Fitting a minibinder to ribosome-binding factor A

On ribosome-binding factor A from Candidatus Tremblaya phenacola, a helix, neighboring strands and nearby loops form a surface of mixed greasy and polar side chains. A 92-residue minibinder covers it with its second and third helices. Every structure and outcome here is computed, not measured.

Target: MSFEHIKNPLSYKRSISRLKYELLNILSNTEELRDNIITTQNLVLTKDRKRLIVSFSSLFGNINKVARMLSSYSKTICRILYARVNLKGFPRLTFIPVSKS

Starting binder: NKFIDKIEKLRKKELKKFIKKAKEYDDEAAKLYVKIADRASKAFKRKLRKNEGGSEEELEEIFIEFIDFLVETAEFLIEIAEDLKEEEEEEQ

The two are predicted to dock like this:
Amino acid sequence: MSFEHIKNPLSYKRSISRLKYELLNILSNTEELRDNIITTQNLVLTKDRKRLIVSFSSLFGNINKVARMLSSYSKTICRILYARVNLKGFPRLTFIPVSKS
Amino acid sequence: NKFIDKIEKLRKKELKKFIKKAKEYDDEAAKLYVKIADRASKAFKRKLRKNEGGSEEELEEIFIEFIDFLVETAEFLIEIAEDLKEEEEEEQ
């Protein structure tokens, strides 16, 4: 599989930036996560575009509990994200906690 | 309380920086930051109340965690805004 078949490198960079914004917006507006104060640190789309790796942190919360909660909602979050960004290849979300304590 | 007033001033300062940069690209990013910062401020106030009997070191650490969270969020959103501006500059 060749990465040179990506239509436009600038379109790829723009798509990643749009994904970052929309994901943080979704996490901030998800009712099931309302008791958790979450931000993201980084977002990496794999070269095959099948996985979206999200580094996140939580203010004052149990980071491992938040990670499990995010994993349980990952399919729903991904569905909403795909609809907003129209990303081909509907990626799987993987949430990785970044602890600051 | 004076400590809470100081925190609110710092939060406003960080929000100003972000809004200034984001207005070049997307007012929605500024709105998102304000929402997240407001929720973080409420959580910070609750955390302070739960720890009102704590040492100055404990209270300072809570403050630092709060400020770090605000900075992380601002940096993430600023990077997004800068990436989008970079594309416009490449058209020269």

Each variant is built on the running best, initially the starting binder, and its swaps carry forward only if it improves on that design.

Swapping glutamate 65 to proline and leucine 77 to valine has no net effect on predicted binding. Both sit in the third helix. Proline gives up contact with target Phe60 and only grazes Leu59, while the shorter valine hardly reaches target Leu24. New contacts, including binder Phe66 against target Leu59, may compensate.

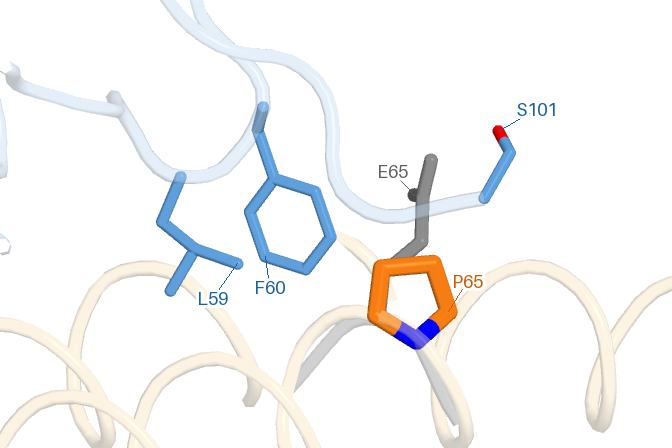
Glutamate 65 (gray, old) to proline (orange, new), with target Leu59 and Phe60 in blue. Throughout, dashed lines are the polar contacts of just the one model drawn; the text goes by what most predictions agree on, which may be fewer bonds.

Changing glutamate 65 and aspartate 68 both to tryptophan seems to hurt modelled binding. Position 65 leaves target Phe60, and both rings settle against target Lys100. Binder Glu72 also loses its hydrogen bond to target Gln41, so the added bulk may disturb neighboring contacts.

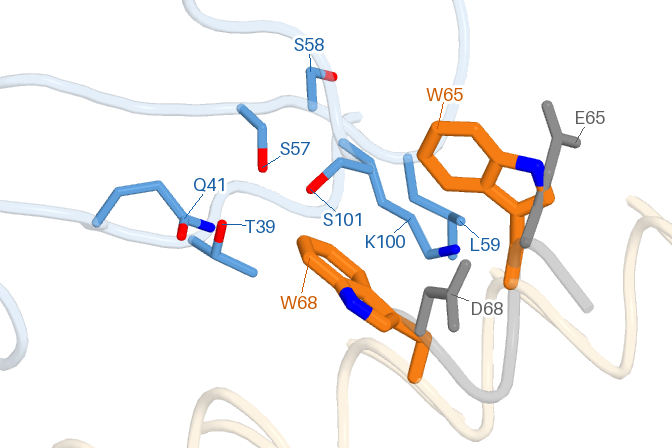
Glutamate 65 and aspartate 68 to tryptophan, near target Gln41, Leu59 and Lys100.

Together, phenylalanine 44 to leucine, isoleucine 62 to leucine and glutamate 65 to tyrosine produce looser predicted binding. All three positions still touch target Phe60, and tyrosine adds a hydrogen bond to the backbone of target Ser58. Binder Glu72 stops resting against target Gln41, but the contacts offer no clear explanation.

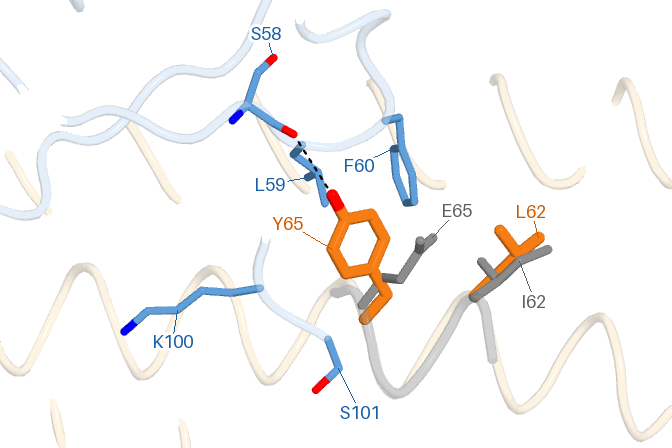
Glutamate 65 to tyrosine and isoleucine 62 to leucine, beside target Ser58, Leu59 and Phe60.

For the phenylalanine 76 to leucine variant, predicted affinity stays level. The ring in the third helix lies against target Lys20, Leu24, Thr40 and Gln41, a patch that leucine only skims. A new salt bridge from binder Glu91 to target Arg14 may offset that loss.

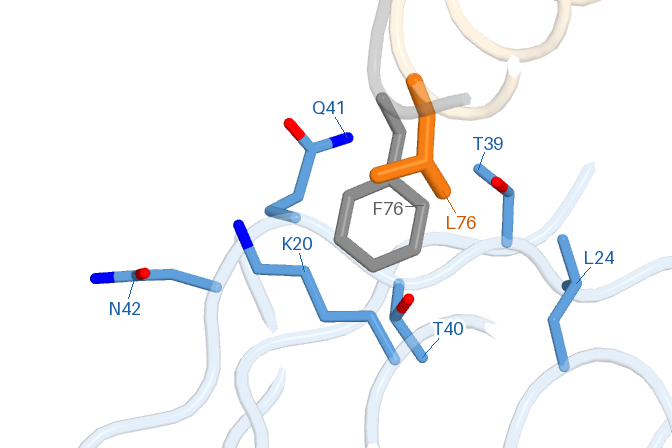
Phenylalanine 76 to leucine, among target Lys20, Leu24, Thr40 and Gln41.

With alanine 29 to valine, the prediction is probably tighter binding. Either side chain, in the second helix, just brushes target Tyr21. Valine offers that ring more nonpolar surface, though the contacts show no clear difference. This variant becomes the running best.

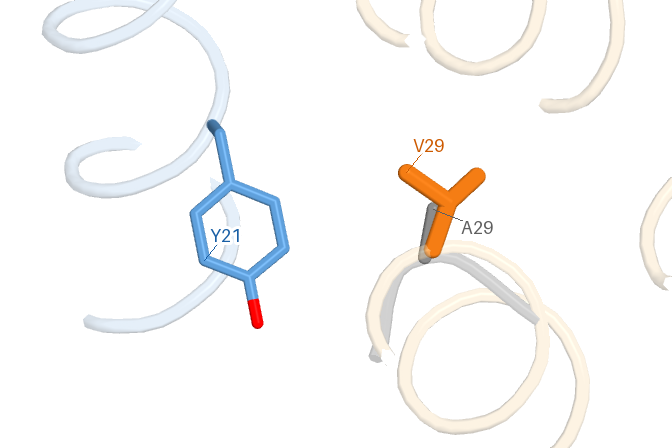
Alanine 29 to valine, next to target Tyr21.

Changing isoleucine 80 to glutamine impairs predicted binding. From the third helix, isoleucine nestles against Ser17, Lys20 and Tyr21 on the target's helix. Glutamine keeps only Lys20, suggesting that a flexible polar side chain fills this spot less well than a branched, greasy one.

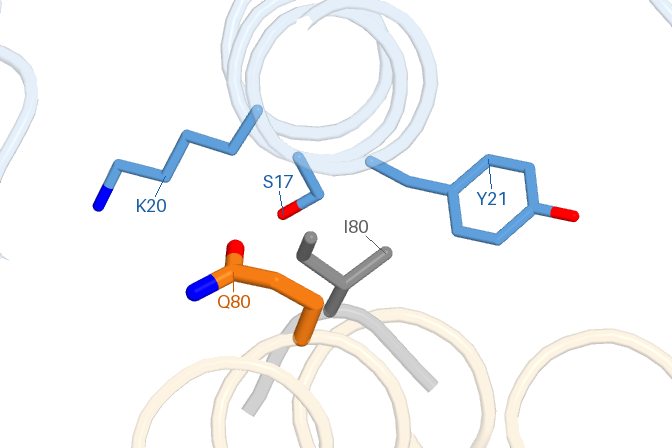
Isoleucine 80 to glutamine, facing target Ser17, Lys20 and Tyr21.

Combining glutamate 28 to isoleucine, arginine 39 to glutamine and glutamate 72 to serine seems not to matter for modelled binding. Isoleucine sits more closely against target Tyr21. Glutamine keeps arginine's hydrogen bond to the target backbone at Ser28 but drops those at Arg34 and Asn36, and serine loses bonds to target Gln41, Ser57 and Ser101. Gains and losses may cancel.

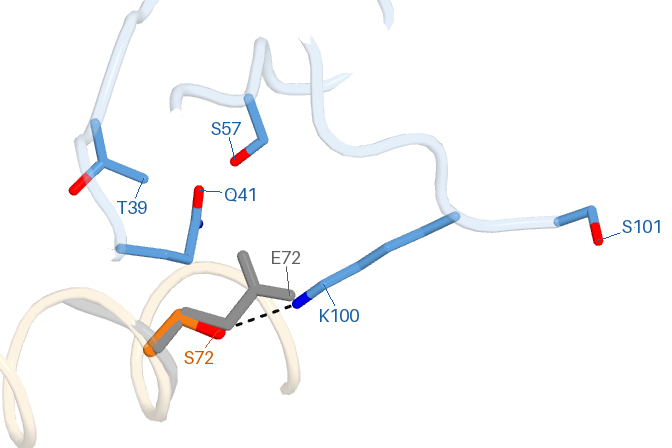
Glutamate 72 to serine, with target Gln41, Ser57 and Ser101.

Lysine 35 to aspartate with glutamate 87 to aspartate produces equivalent predicted binding. Position 35 loses its hydrogen bond to target Asn29, while position 87, already touching target Arg14, now forms a salt bridge with it. This looks like one polar contact traded for another.

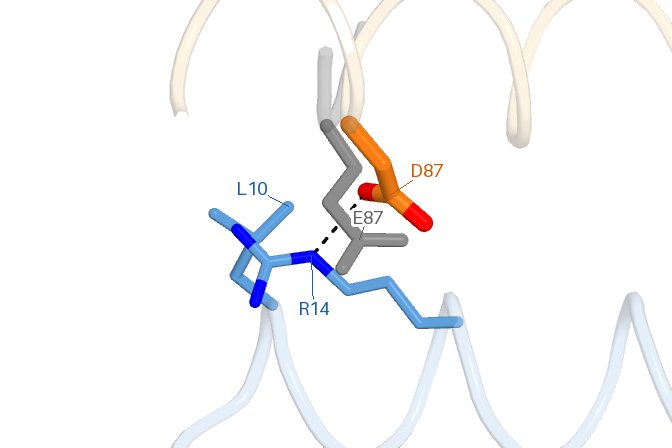
Glutamate 87 to aspartate, near target Leu10 and Arg14.

For the arginine 39 to lysine variant, computed affinity stays level. Lysine still leans on target Ile37 but loses the hydrogen bonds to the backbone of target Ser28, Arg34 and Asn36. Those bonds apparently add little, perhaps because water can satisfy the same groups.

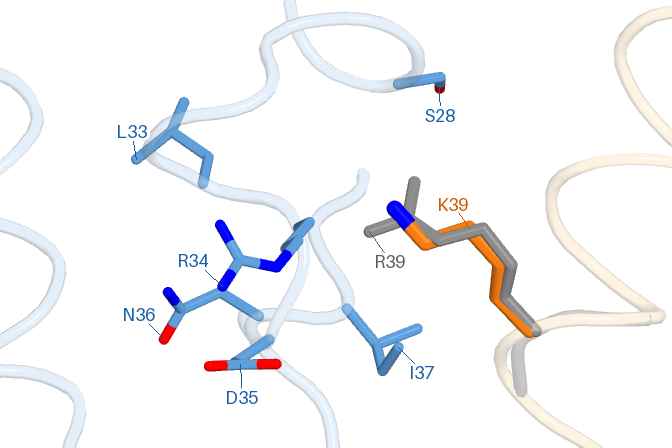
Arginine 39 to lysine, beside target Ser28, Arg34, Asn36 and Ile37.

With lysine 35 to asparagine and isoleucine 62 to phenylalanine, modelled binding is probably tighter. Asparagine gives up the hydrogen bond to target Asn29, while phenylalanine takes over isoleucine's contact with target Phe60. Binder Glu28 and Ile36 also close in on target Tyr21 and Ser28, respectively. Pairing aromatic rings is a plausible benefit, but neither swap is tested alone. Both join Val29 in the running best.

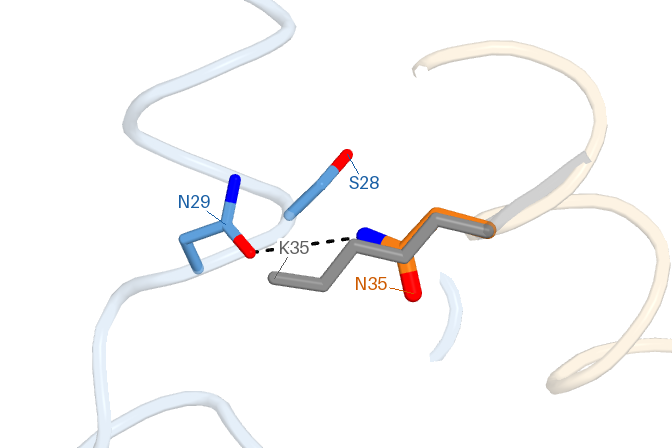
Lysine 35 to asparagine, with target Ser28 and Asn29.

Swapping leucine 32 to histidine and glutamate 65 to phenylalanine greatly impairs predicted binding. Leucine fits among target Tyr21, Leu24 and Asn25, and glutamate touches target Phe60. The variant cannot be placed reliably on the target, so its contacts are unknown. Polar histidine may suit leucine's greasy seat poorly, though either swap could be responsible.

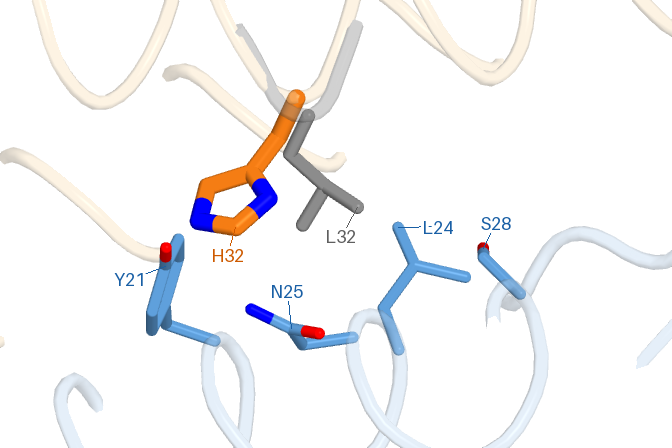
Leucine 32 to histidine, overlaid on the earlier design's pose beside target Tyr21, Leu24 and Asn25.

Combining arginine 39 to lysine, phenylalanine 76 to tryptophan and isoleucine 80 to valine seems to hurt computed binding. Lysine retains only the backbone bond at target Ser28. Tryptophan keeps the old ring's contacts and adds hydrogen bonds to target Thr40 and the Lys20 backbone, while valine loses target Tyr21. Since lysine alone is tolerated, and glutamine at 80 also loses Tyr21, valine is a reasonable suspect.

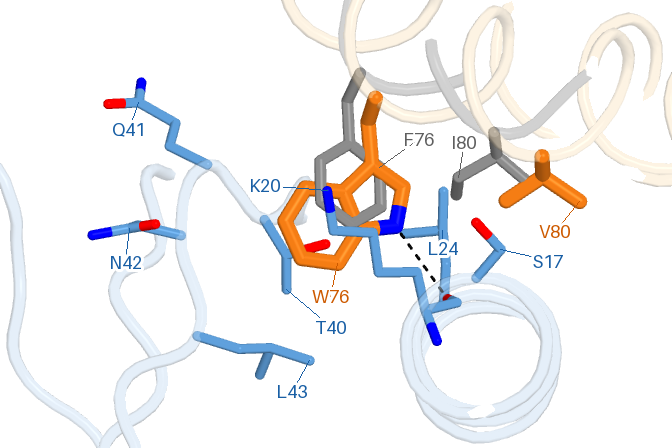
Phenylalanine 76 to tryptophan and isoleucine 80 to valine, near target Ser17, Lys20 and Thr40.

Arginine 39 to lysine with leucine 84 to glutamate produces predicted binding equivalent to the running best. Lysine again holds just the backbone of target Ser28. Position 84 only grazes target Ser17 either way, which may be why it accepts a charge. Nearby, binder Asp83 moves its salt bridge from target Lys13 to Lys20.

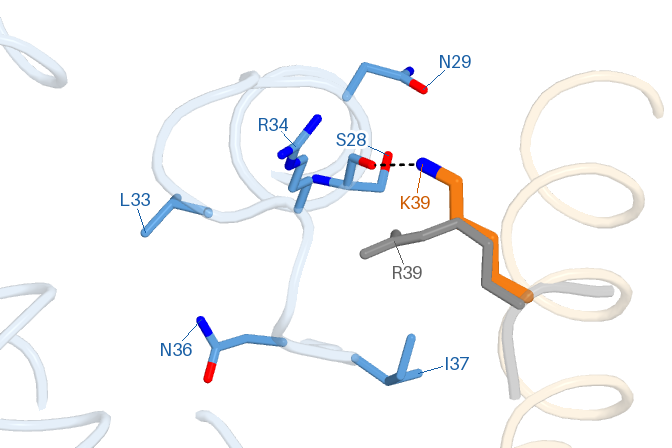
Arginine 39 to lysine, with target Ser28, Arg34 and Asn36.

For the variant with phenylalanine 44 to valine and lysine 47 to threonine, predicted affinity falls sharply. Both positions still touch target Phe60, but binder Ile36 loses target Leu24 and Ser28. Valine and threonine are short and branch near the backbone, a shape helices disfavor, so they may unsettle the second helix.

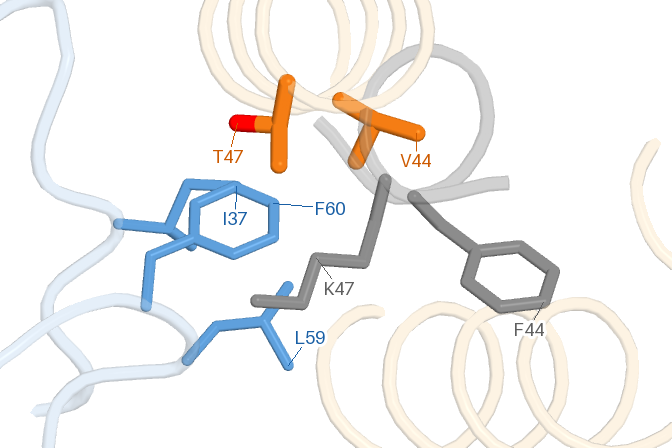
Phenylalanine 44 to valine and lysine 47 to threonine, near target Ile37, Leu59 and Phe60.

With phenylalanine 44 to leucine, phenylalanine 76 to tryptophan and glutamate 90 to alanine, predicted binding is probably tighter. Leucine keeps contact with target Phe60, and alanine gives up only a faint touch on target Leu10. Tryptophan trades target Leu24 for Asn42 and hydrogen bonds to Thr40, which phenylalanine's ring cannot do. That may explain the gain, though no swap is isolated. All three enter the running best.

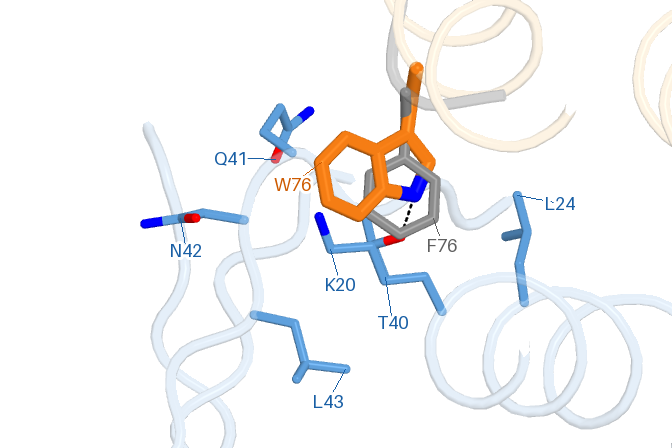
Phenylalanine 76 to tryptophan, among target Lys20, Thr40, Gln41 and Asn42.

Changing lysine 47 to glutamate, aspartate 68 to threonine and glutamate 72 to isoleucine impairs modelled binding. Position 47 stays against target Phe60, and 68 still has no lasting contact. Isoleucine replaces a hydrogen bond to target Gln41 with nonpolar contact on Thr39 and Gln41. The earlier serine variant loses that bond without a net penalty, so its loss alone is a doubtful explanation.

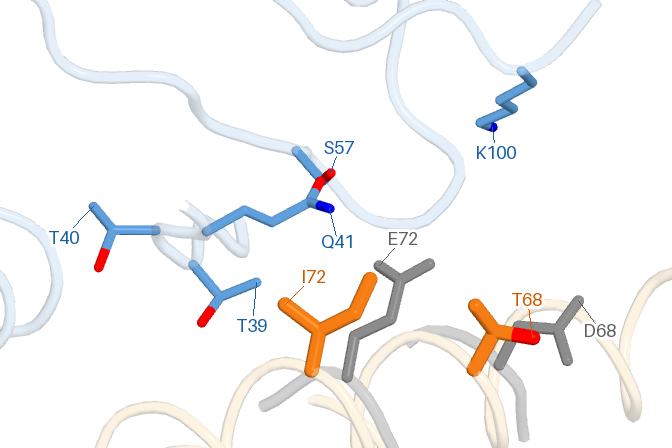
Glutamate 72 to isoleucine and aspartate 68 to threonine, near target Thr39, Gln41 and Ser57.

Glutamate 87 to isoleucine seems not to matter for predicted binding. Hydrogen bonds to target Ser15 and Ser17 give way to contacts with target Leu10, Lys13 and Arg14. Their carbon-rich side chains may let this end of the interface accept either chemistry.

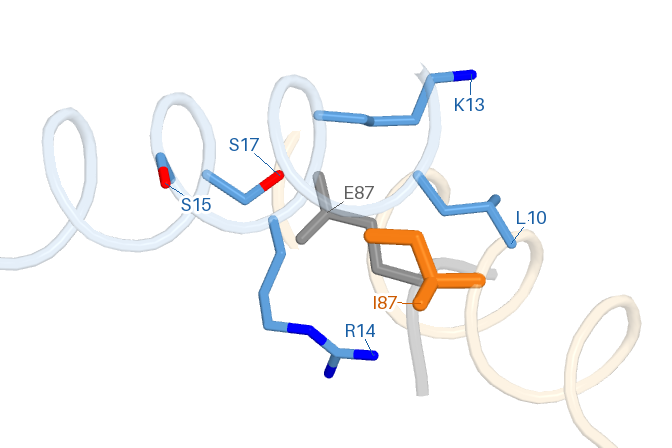
Glutamate 87 to isoleucine, with target Leu10, Lys13, Arg14, Ser15 and Ser17.

The best design overall carries Val29, Asn35, Leu44, Phe62, Trp76 and Ala90. It is predicted to bind far better than the start, with a confidently modelled interface.

Final binder: NKFIDKIEKLRKKELKKFIKKAKEYDDEVAKLYVNIADRASKALKRKLRKNEGGSEEELEEFFIEFIDFLVETAEWLIEIAEDLKEEEEAEQ

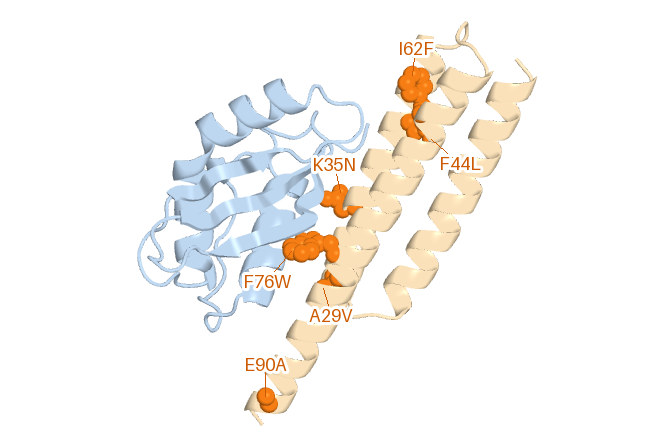
The final complex, with the target pale blue, the binder pale orange and side chains changed from the start as orange spheres.

Against the target's helix, the predictions favor nonpolar side chains around Tyr21 and Leu24, supplied by binder Val29, Leu32, Ile36 and Ile80. Valine at 29 and isoleucine at 80 have support from single swaps. Along the target's strands, binder Phe69 covers target Ile37 through Thr39, while binder Glu72, Thr73 and Trp76 supply hydrogen bonds. Around target Phe60, the favored binder has an aromatic ring at 62, leucine at 44 and a long lysine at 47.

Binder positions 39, 84 and 87 appear more forgiving. The predictions argue against glutamine at 80 and, less certainly because the swaps come in groups, against valine there, histidine at 32, short branched residues at 44 and 47, and aromatic rings at 65.